Interviewer: The target is a bacterial cyclohexanecarboxylate-CoA ligase, possibly just one domain of it: MIRKGENISAKEVEDVLFAHPKIADVAVIGLPDPALGERACAVIAPAEPADPPTLQELSDYCRAEGLMTQKIPEQLEIVDVLPRNPAGKVLKHELQRAYAPA

The starting design is a 91-residue minibinder: DRRSREEALALFRRFERLSSRQFRVFVREKRAKGPISDDDIEEFINIAKYDYERYYKFMKNKGLREEFLRELVELFRRLYEEFVEELRRLQ

Predicted starting complex, target first:
């Protein structure tokens, strides 16, 4: 995805977030954003459903792990599990439709 | 060594909880549409393989000793075999 004219690897951000103890599973998607081109949205299955991470907690974690500010997700969505296709891959297009602005 | 083994087991428990939640959601969603089919079982096996590859890569990058990695692989194998057996019982 491209944000503020910079290429941002979803995989790089996902790998950082996957190490967070409150995160059981994660997908990072790009959503349209008039100001940024795309905004980064982290879709998280929490390790404990009753104790999901907040966006601030994720942002602080990303900074502590050394991600540049433009790579830090601006949006957080919590799901029970990530949706999968029959081959087992995460359905990022479904997440994009679900969370893109109307 | 004991601390490293405890770390490996903690990682397994983390991924076990996610895999169990994935399995419960999968069963609930498929049974809402009809009886569990052979195609549904194949679909779950594909999800399990995809997730296993991600968990294995993550654990390997954490620098766990090879004997603990082998133990974790066997624990995951048994876990997924139990899920598949349950799906077959629900057919």

Where do they meet?

Designer: The binder's first helix lies against the target's strand residues A24 and D25 and loop residues including E48, D80 and V81. Its second helix reaches from the target's helical F18 to the loop spanning R84 to K89. Every structure and effect on binding here is a model's prediction, plausible perhaps, but unmeasured.

Interviewer: What happens with R to Y at position 14?

Designer: The arginine hydrogen-bonds to the target's backbone at F18 and H20. This candidate scores far below the starting design, which stays as the working design. No reliable pose emerges. Tyrosine probably cannot reproduce the reach and multiple hydrogen-bond donors that arginine offers to backbone carbonyls.

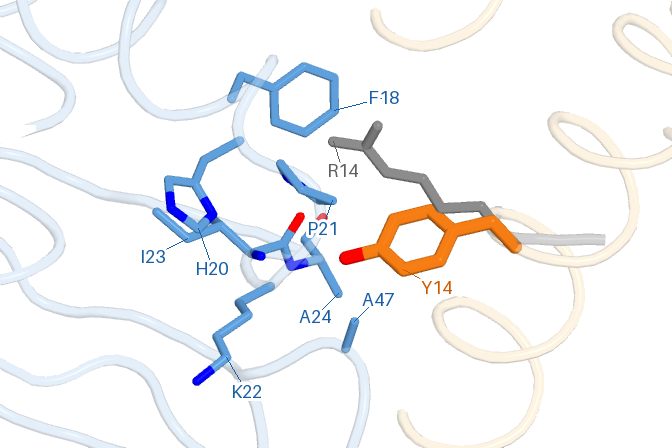
R to Y at position 14, overlaid on the earlier pose near target F18 and H20, with the old side chain gray, the new one orange and target residues blue. Each close-up shows one of several predicted models, with close polar atoms joined by dashes; the discussion ignores those that don't recur across predictions.

Interviewer: How about F to H at position 58, with R to L at position 77?

Designer: The phenylalanine rests against the target's F18 and A19, while the arginine, in the third helix, has no lasting target contact. Computed binding goes up, and both swaps enter the working design. Histidine keeps the same partners, and leucine stays off the target. The binder's R54 gains contacts with target F18 and the V26 backbone, though its F15 loses F18. The interface may settle better, but neither swap can be credited alone.

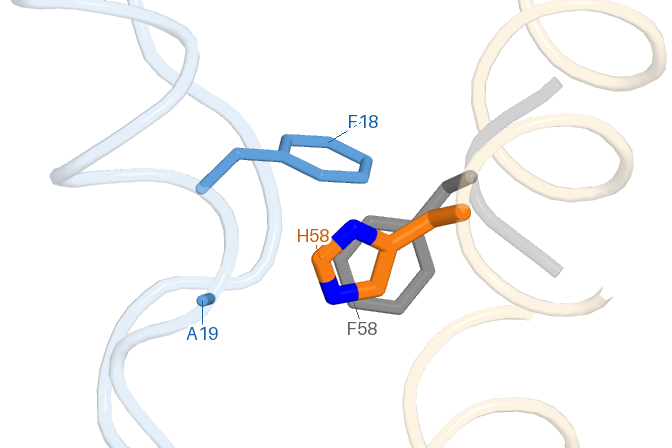
F to H at position 58, beside target F18 and A19.

Interviewer: And R to K at position 54, with Y to K at position 55?

Designer: Both old residues lie against the target's F18. The arginine also forms a salt bridge with target D25 and hydrogen-bonds to the V26 backbone, while the tyrosine bonds to the A24 backbone. The pair is predicted to bind far worse, with no dependable placement. Lysines offer positive charge but lack the flat groups that likely suit F18. Either swap could be responsible.

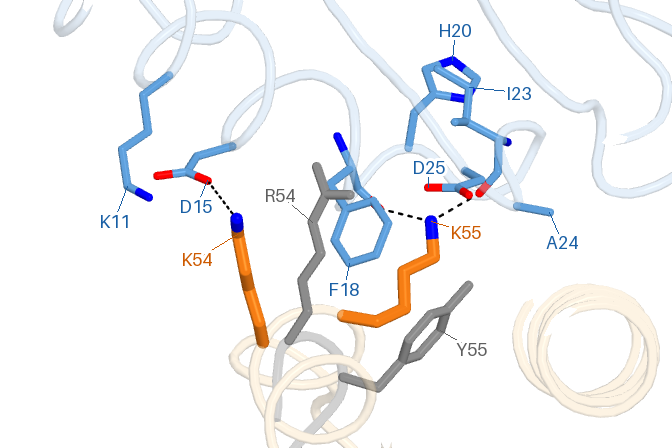
R to K at position 54 and Y to K at position 55, near target F18, A24 and D25.

Interviewer: What does L to Y at position 18 do?

Designer: The leucine sits on the target's A24 and D25. The swap is expected to enhance affinity, and it is carried forward. Tyrosine keeps those contacts, extends to target A45 and V81, and hydrogen-bonds to D25 and the L82 backbone. Its ring seems to fill space that leucine leaves open, while delivering a hydroxyl to polar partners.

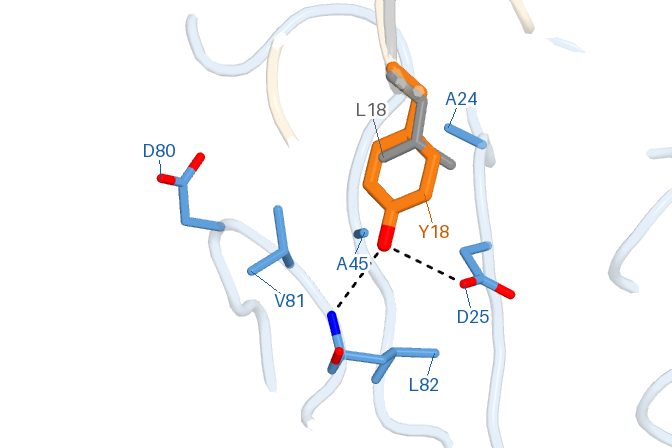
L to Y at position 18, among target A24, D25, A45, V81 and L82.

Interviewer: What about D to K at position 51?

Designer: The aspartate forms a salt bridge with the target's R84. With lysine, computed binding goes down. It hydrogen-bonds to the target's A24 backbone, and the binder's R54 gains a salt bridge with target E14, but the R84 bridge disappears and the binder's Q22 loses target V81. A long, positive side chain may be awkward beside R84.

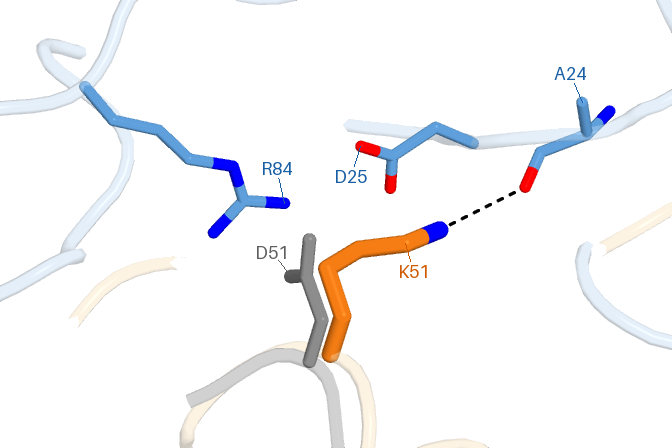
D to K at position 51, near target A24, D25 and R84.

Interviewer: And S to A at position 19?

Designer: This first-helix serine makes no consistent contact with the target. The candidate scores about level with the working design, so serine stays. Alanine makes no consistent contact either, which presumably explains the indifference.

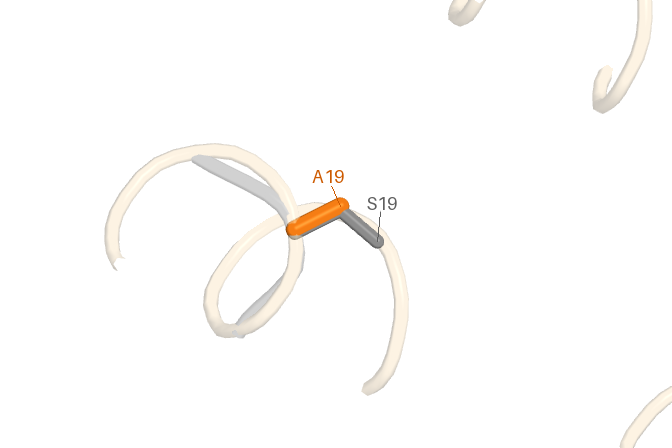
S to A at position 19, with no target residue near enough to draw.

Interviewer: How does I to W at position 47 fare alongside Y to F at position 50?

Designer: The isoleucine leans on the target's R84, and the tyrosine on G88 and K89 in the same loop. Together the swaps are predicted to weaken binding greatly, leaving the pose uncertain. Tryptophan could crowd the loop, or the missing hydroxyl could matter; this candidate cannot separate the two.

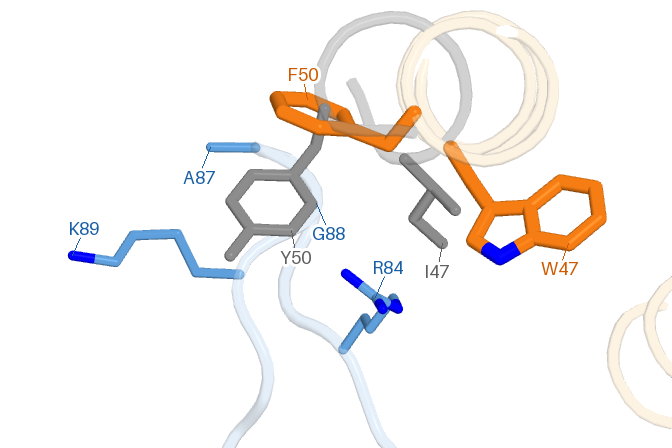
I to W at position 47 and Y to F at position 50, by target R84, G88 and K89.

Interviewer: Suppose R to Y at position 14 comes with D to E at position 51?

Designer: The arginine now touches the target's P21 and A47 and bonds to the backbone at H20 and P21. The aspartate pairs with target R84. This candidate is predicted to bind worse. The binder adopts a different pose, in which its Y14 takes the very contacts its Y18 has in the working design, including target D25 and L82. Glutamate finds no steady partner. That patch appears to attract tyrosine, though the shift cannot be assigned to one swap.

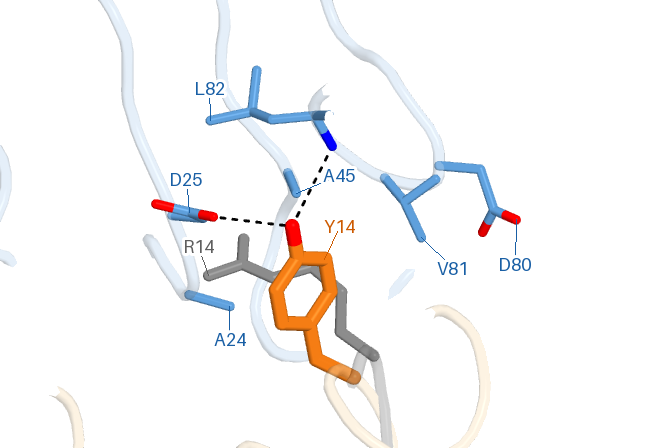
R to Y at position 14, with the old binder overlaid on the new pose, near target A24, D25, V81 and L82.

Interviewer: What of V to A at position 25?

Designer: The valine rests on the target's V81. Computed binding is essentially unchanged, and valine is retained. Alanine only grazes V81, suggesting that this hydrophobic contact contributes little.

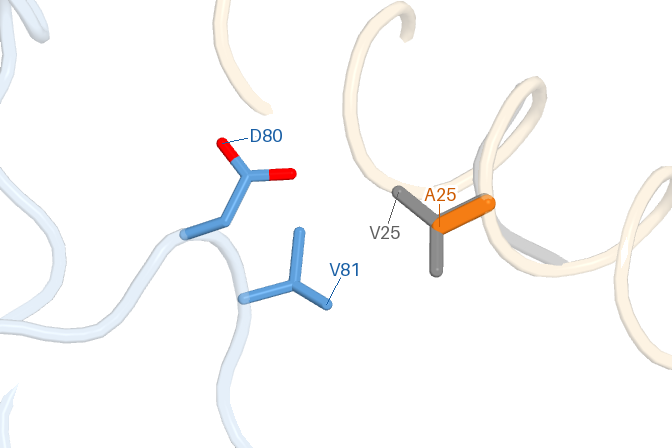
V to A at position 25, beside target D80 and V81.

Interviewer: And R to K at position 21?

Designer: This arginine hydrogen-bonds to the target's backbone at P46 and D80, lies against P49 and D80, and forms a salt bridge with D80. Lysine is expected to reduce affinity sharply. The model cannot place the binder with confidence. Charge alone seems insufficient: arginine's branched guanidinium can bridge several acceptors in a way lysine's single amine may not.

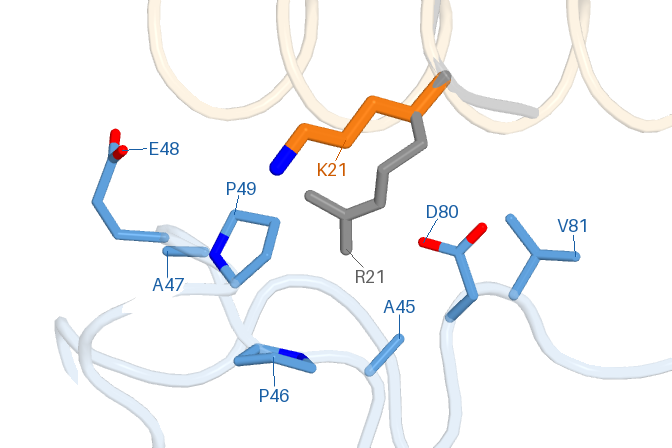
R to K at position 21, overlaid on the earlier pose near target P46, P49 and D80.

Interviewer: What about R to A at position 21?

Designer: That removes the same arginine from target P46, P49 and D80. The candidate scores below the working design. Alanine merely brushes target V81, and the binder's Q22 loses its hold there. The lost arginine network is the likely cause, though the contacts do not explain why alanine fares less badly than lysine.

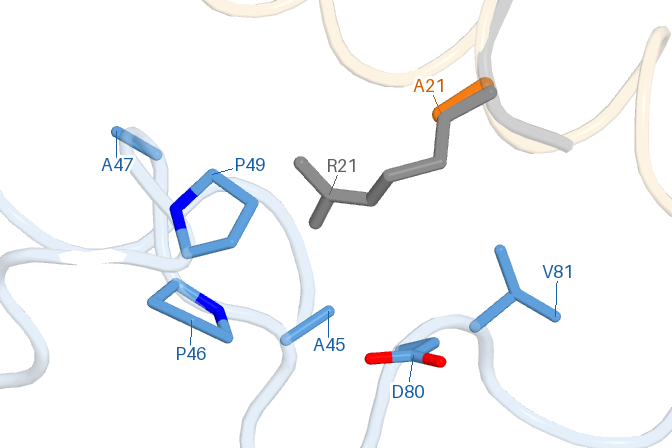
R to A at position 21, near target P46, P49, D80 and V81.

Interviewer: How about Q to W at position 22, with Y to L at position 50?

Designer: The glutamine contacts the target's V81, and the tyrosine covers G88 and K89. Computed binding goes down steeply, and no trustworthy pose remains. Tryptophan may be too bulky, or leucine a poor substitute for the ring. Both candidates that replace the binder's Y50 fare badly, but each carries another swap, so its importance is only suggested.

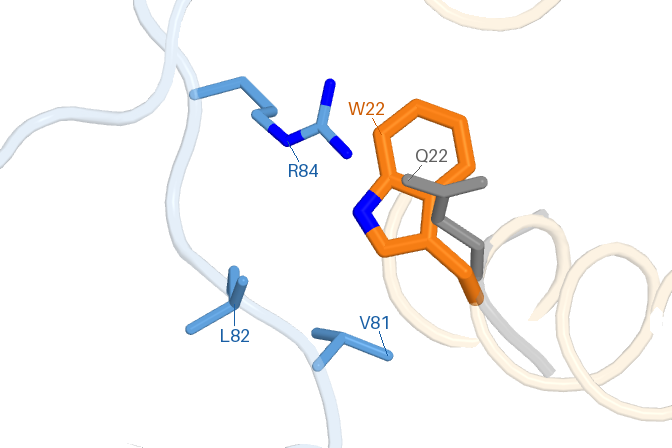
Q to W at position 22, overlaid on the earlier pose near target V81, L82 and R84.

Interviewer: And D to T at position 51?

Designer: The aspartate still has its salt bridge to target R84. Threonine is predicted to strengthen binding and joins the working design. It hardly reaches R84, while the binder's R54 gains a salt bridge with target E14. Lysine at 51 also allows that bridge, so it cannot be the whole explanation. Perhaps a small, neutral residue best suits a spot near both the target's positive R84 and negative D25.

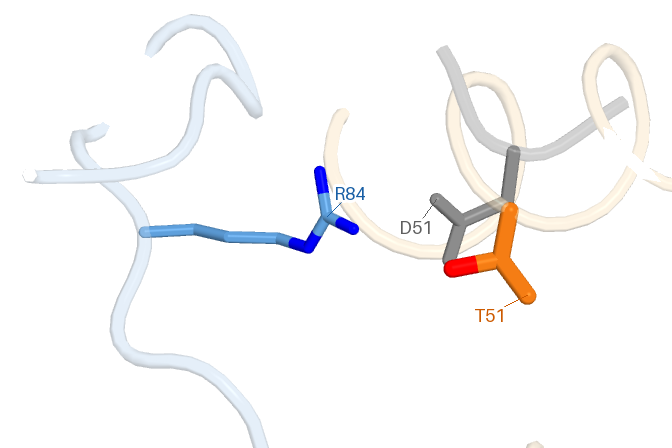
D to T at position 51, beside target R84.

Interviewer: What does K to D at position 57 do?

Designer: The lysine sits near the target's K11, a like charge. The candidate is predicted to bind about as well, so lysine remains. Aspartate removes that repulsion but finds no stable partner. The binder's R54 trades salt bridges with target E14 and D25 for one with D15 and a bond to the E14 backbone, and its R21 loses the salt bridge with target D80. Gains and losses may cancel.

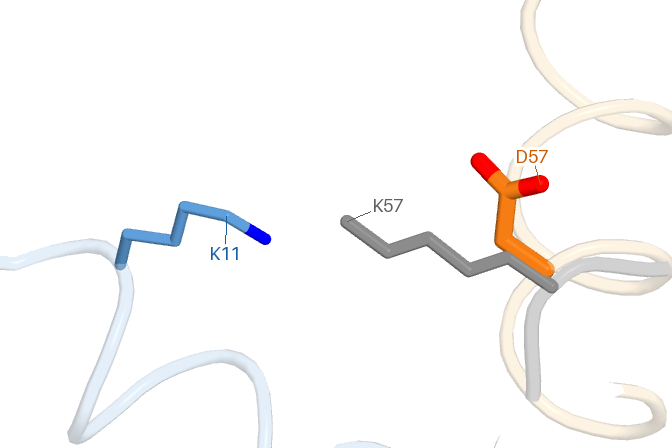
K to D at position 57, near target K11.

Interviewer: And R to V at position 54?

Designer: The arginine forms salt bridges with target E14 and D25, lies on F18 and bonds to the V26 backbone. Valine scores far below it, with no convincing pose. A short, nonpolar side chain presumably cannot replace those polar links, and this single swap points to the arginine itself as important.

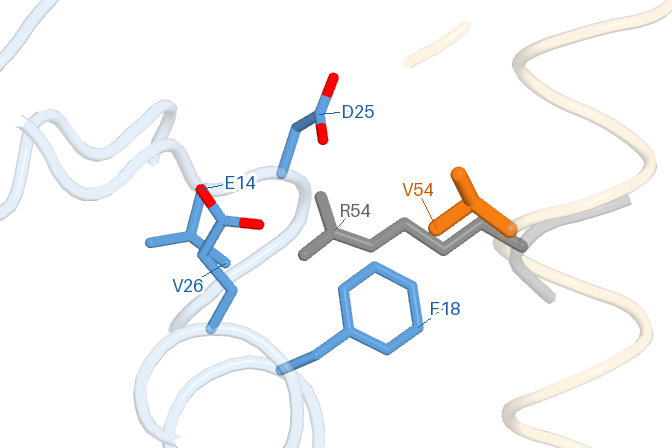
R to V at position 54, overlaid on the earlier pose near target E14, F18, D25 and V26.

Interviewer: What about T to Y at position 51?

Designer: The threonine only skims the target's R84. Tyrosine is expected to reduce affinity. It reaches target F18 and D25 and bonds to the A24 backbone, but the binder's Y55 loses its own bond there, its R14 loses target A24, and its Q22 loses target V81. As with lysine, a larger side chain seems to gain contacts at other residues' expense.

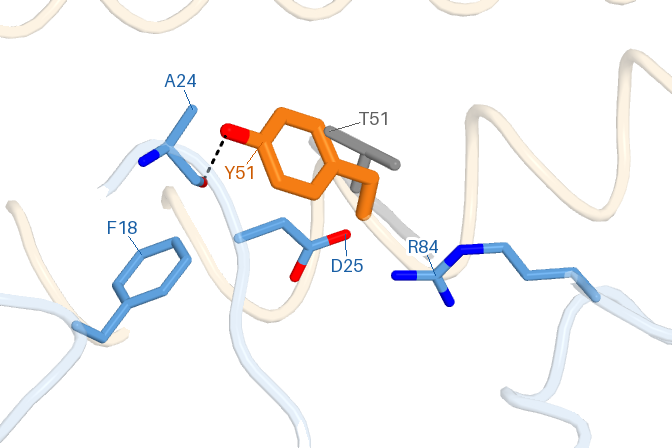
T to Y at position 51, near target F18, A24, D25 and R84.

Interviewer: Which design comes out best overall?

Designer: The one combining L to Y at position 18, D to T at position 51, F to H at position 58 and R to L at position 77. It scores far above the start, with a confidently predicted interface: DRRSREEALALFRRFERYSSRQFRVFVREKRAKGPISDDDIEEFINIAKYTYERYYKHMKNKGLREEFLRELVELFLRLYEEFVEELRRLQ

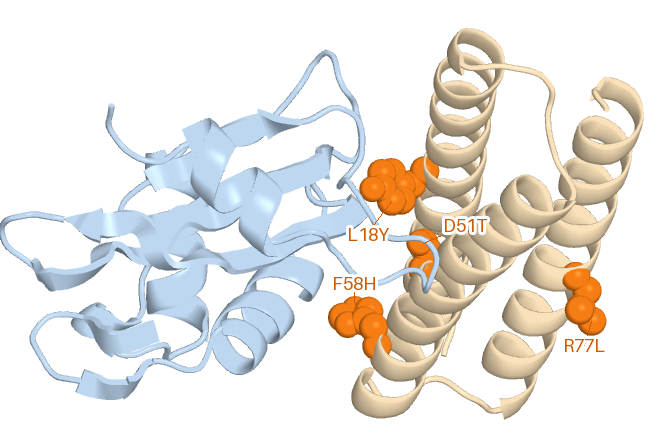
The final complex, with the target pale blue, the binder pale orange and the changed side chains as orange spheres.

Interviewer: So what does this target want from a binder?

Designer: The predictions favor arginines at binder positions 14, 21 and 54, reaching respectively the target's backbone around P21 and I23, its P46 and D80, and its E14, D25 and V26. They favor tyrosine at 18, combining packing with hydrogen bonds to target D25 and L82, and a small, neutral residue at 51. The binder's Y55 and H58 cover target F18, while its I47 and Y50 hold the R84 to K89 loop, though the evidence for these comes from paired swaps. Binder positions 19, 25 and 57 tolerate the swaps tried. The predictions argue against replacing the three arginines, even with lysine, against long or bulky residues at 51 and, more tentatively, against tryptophan at 22 or 47.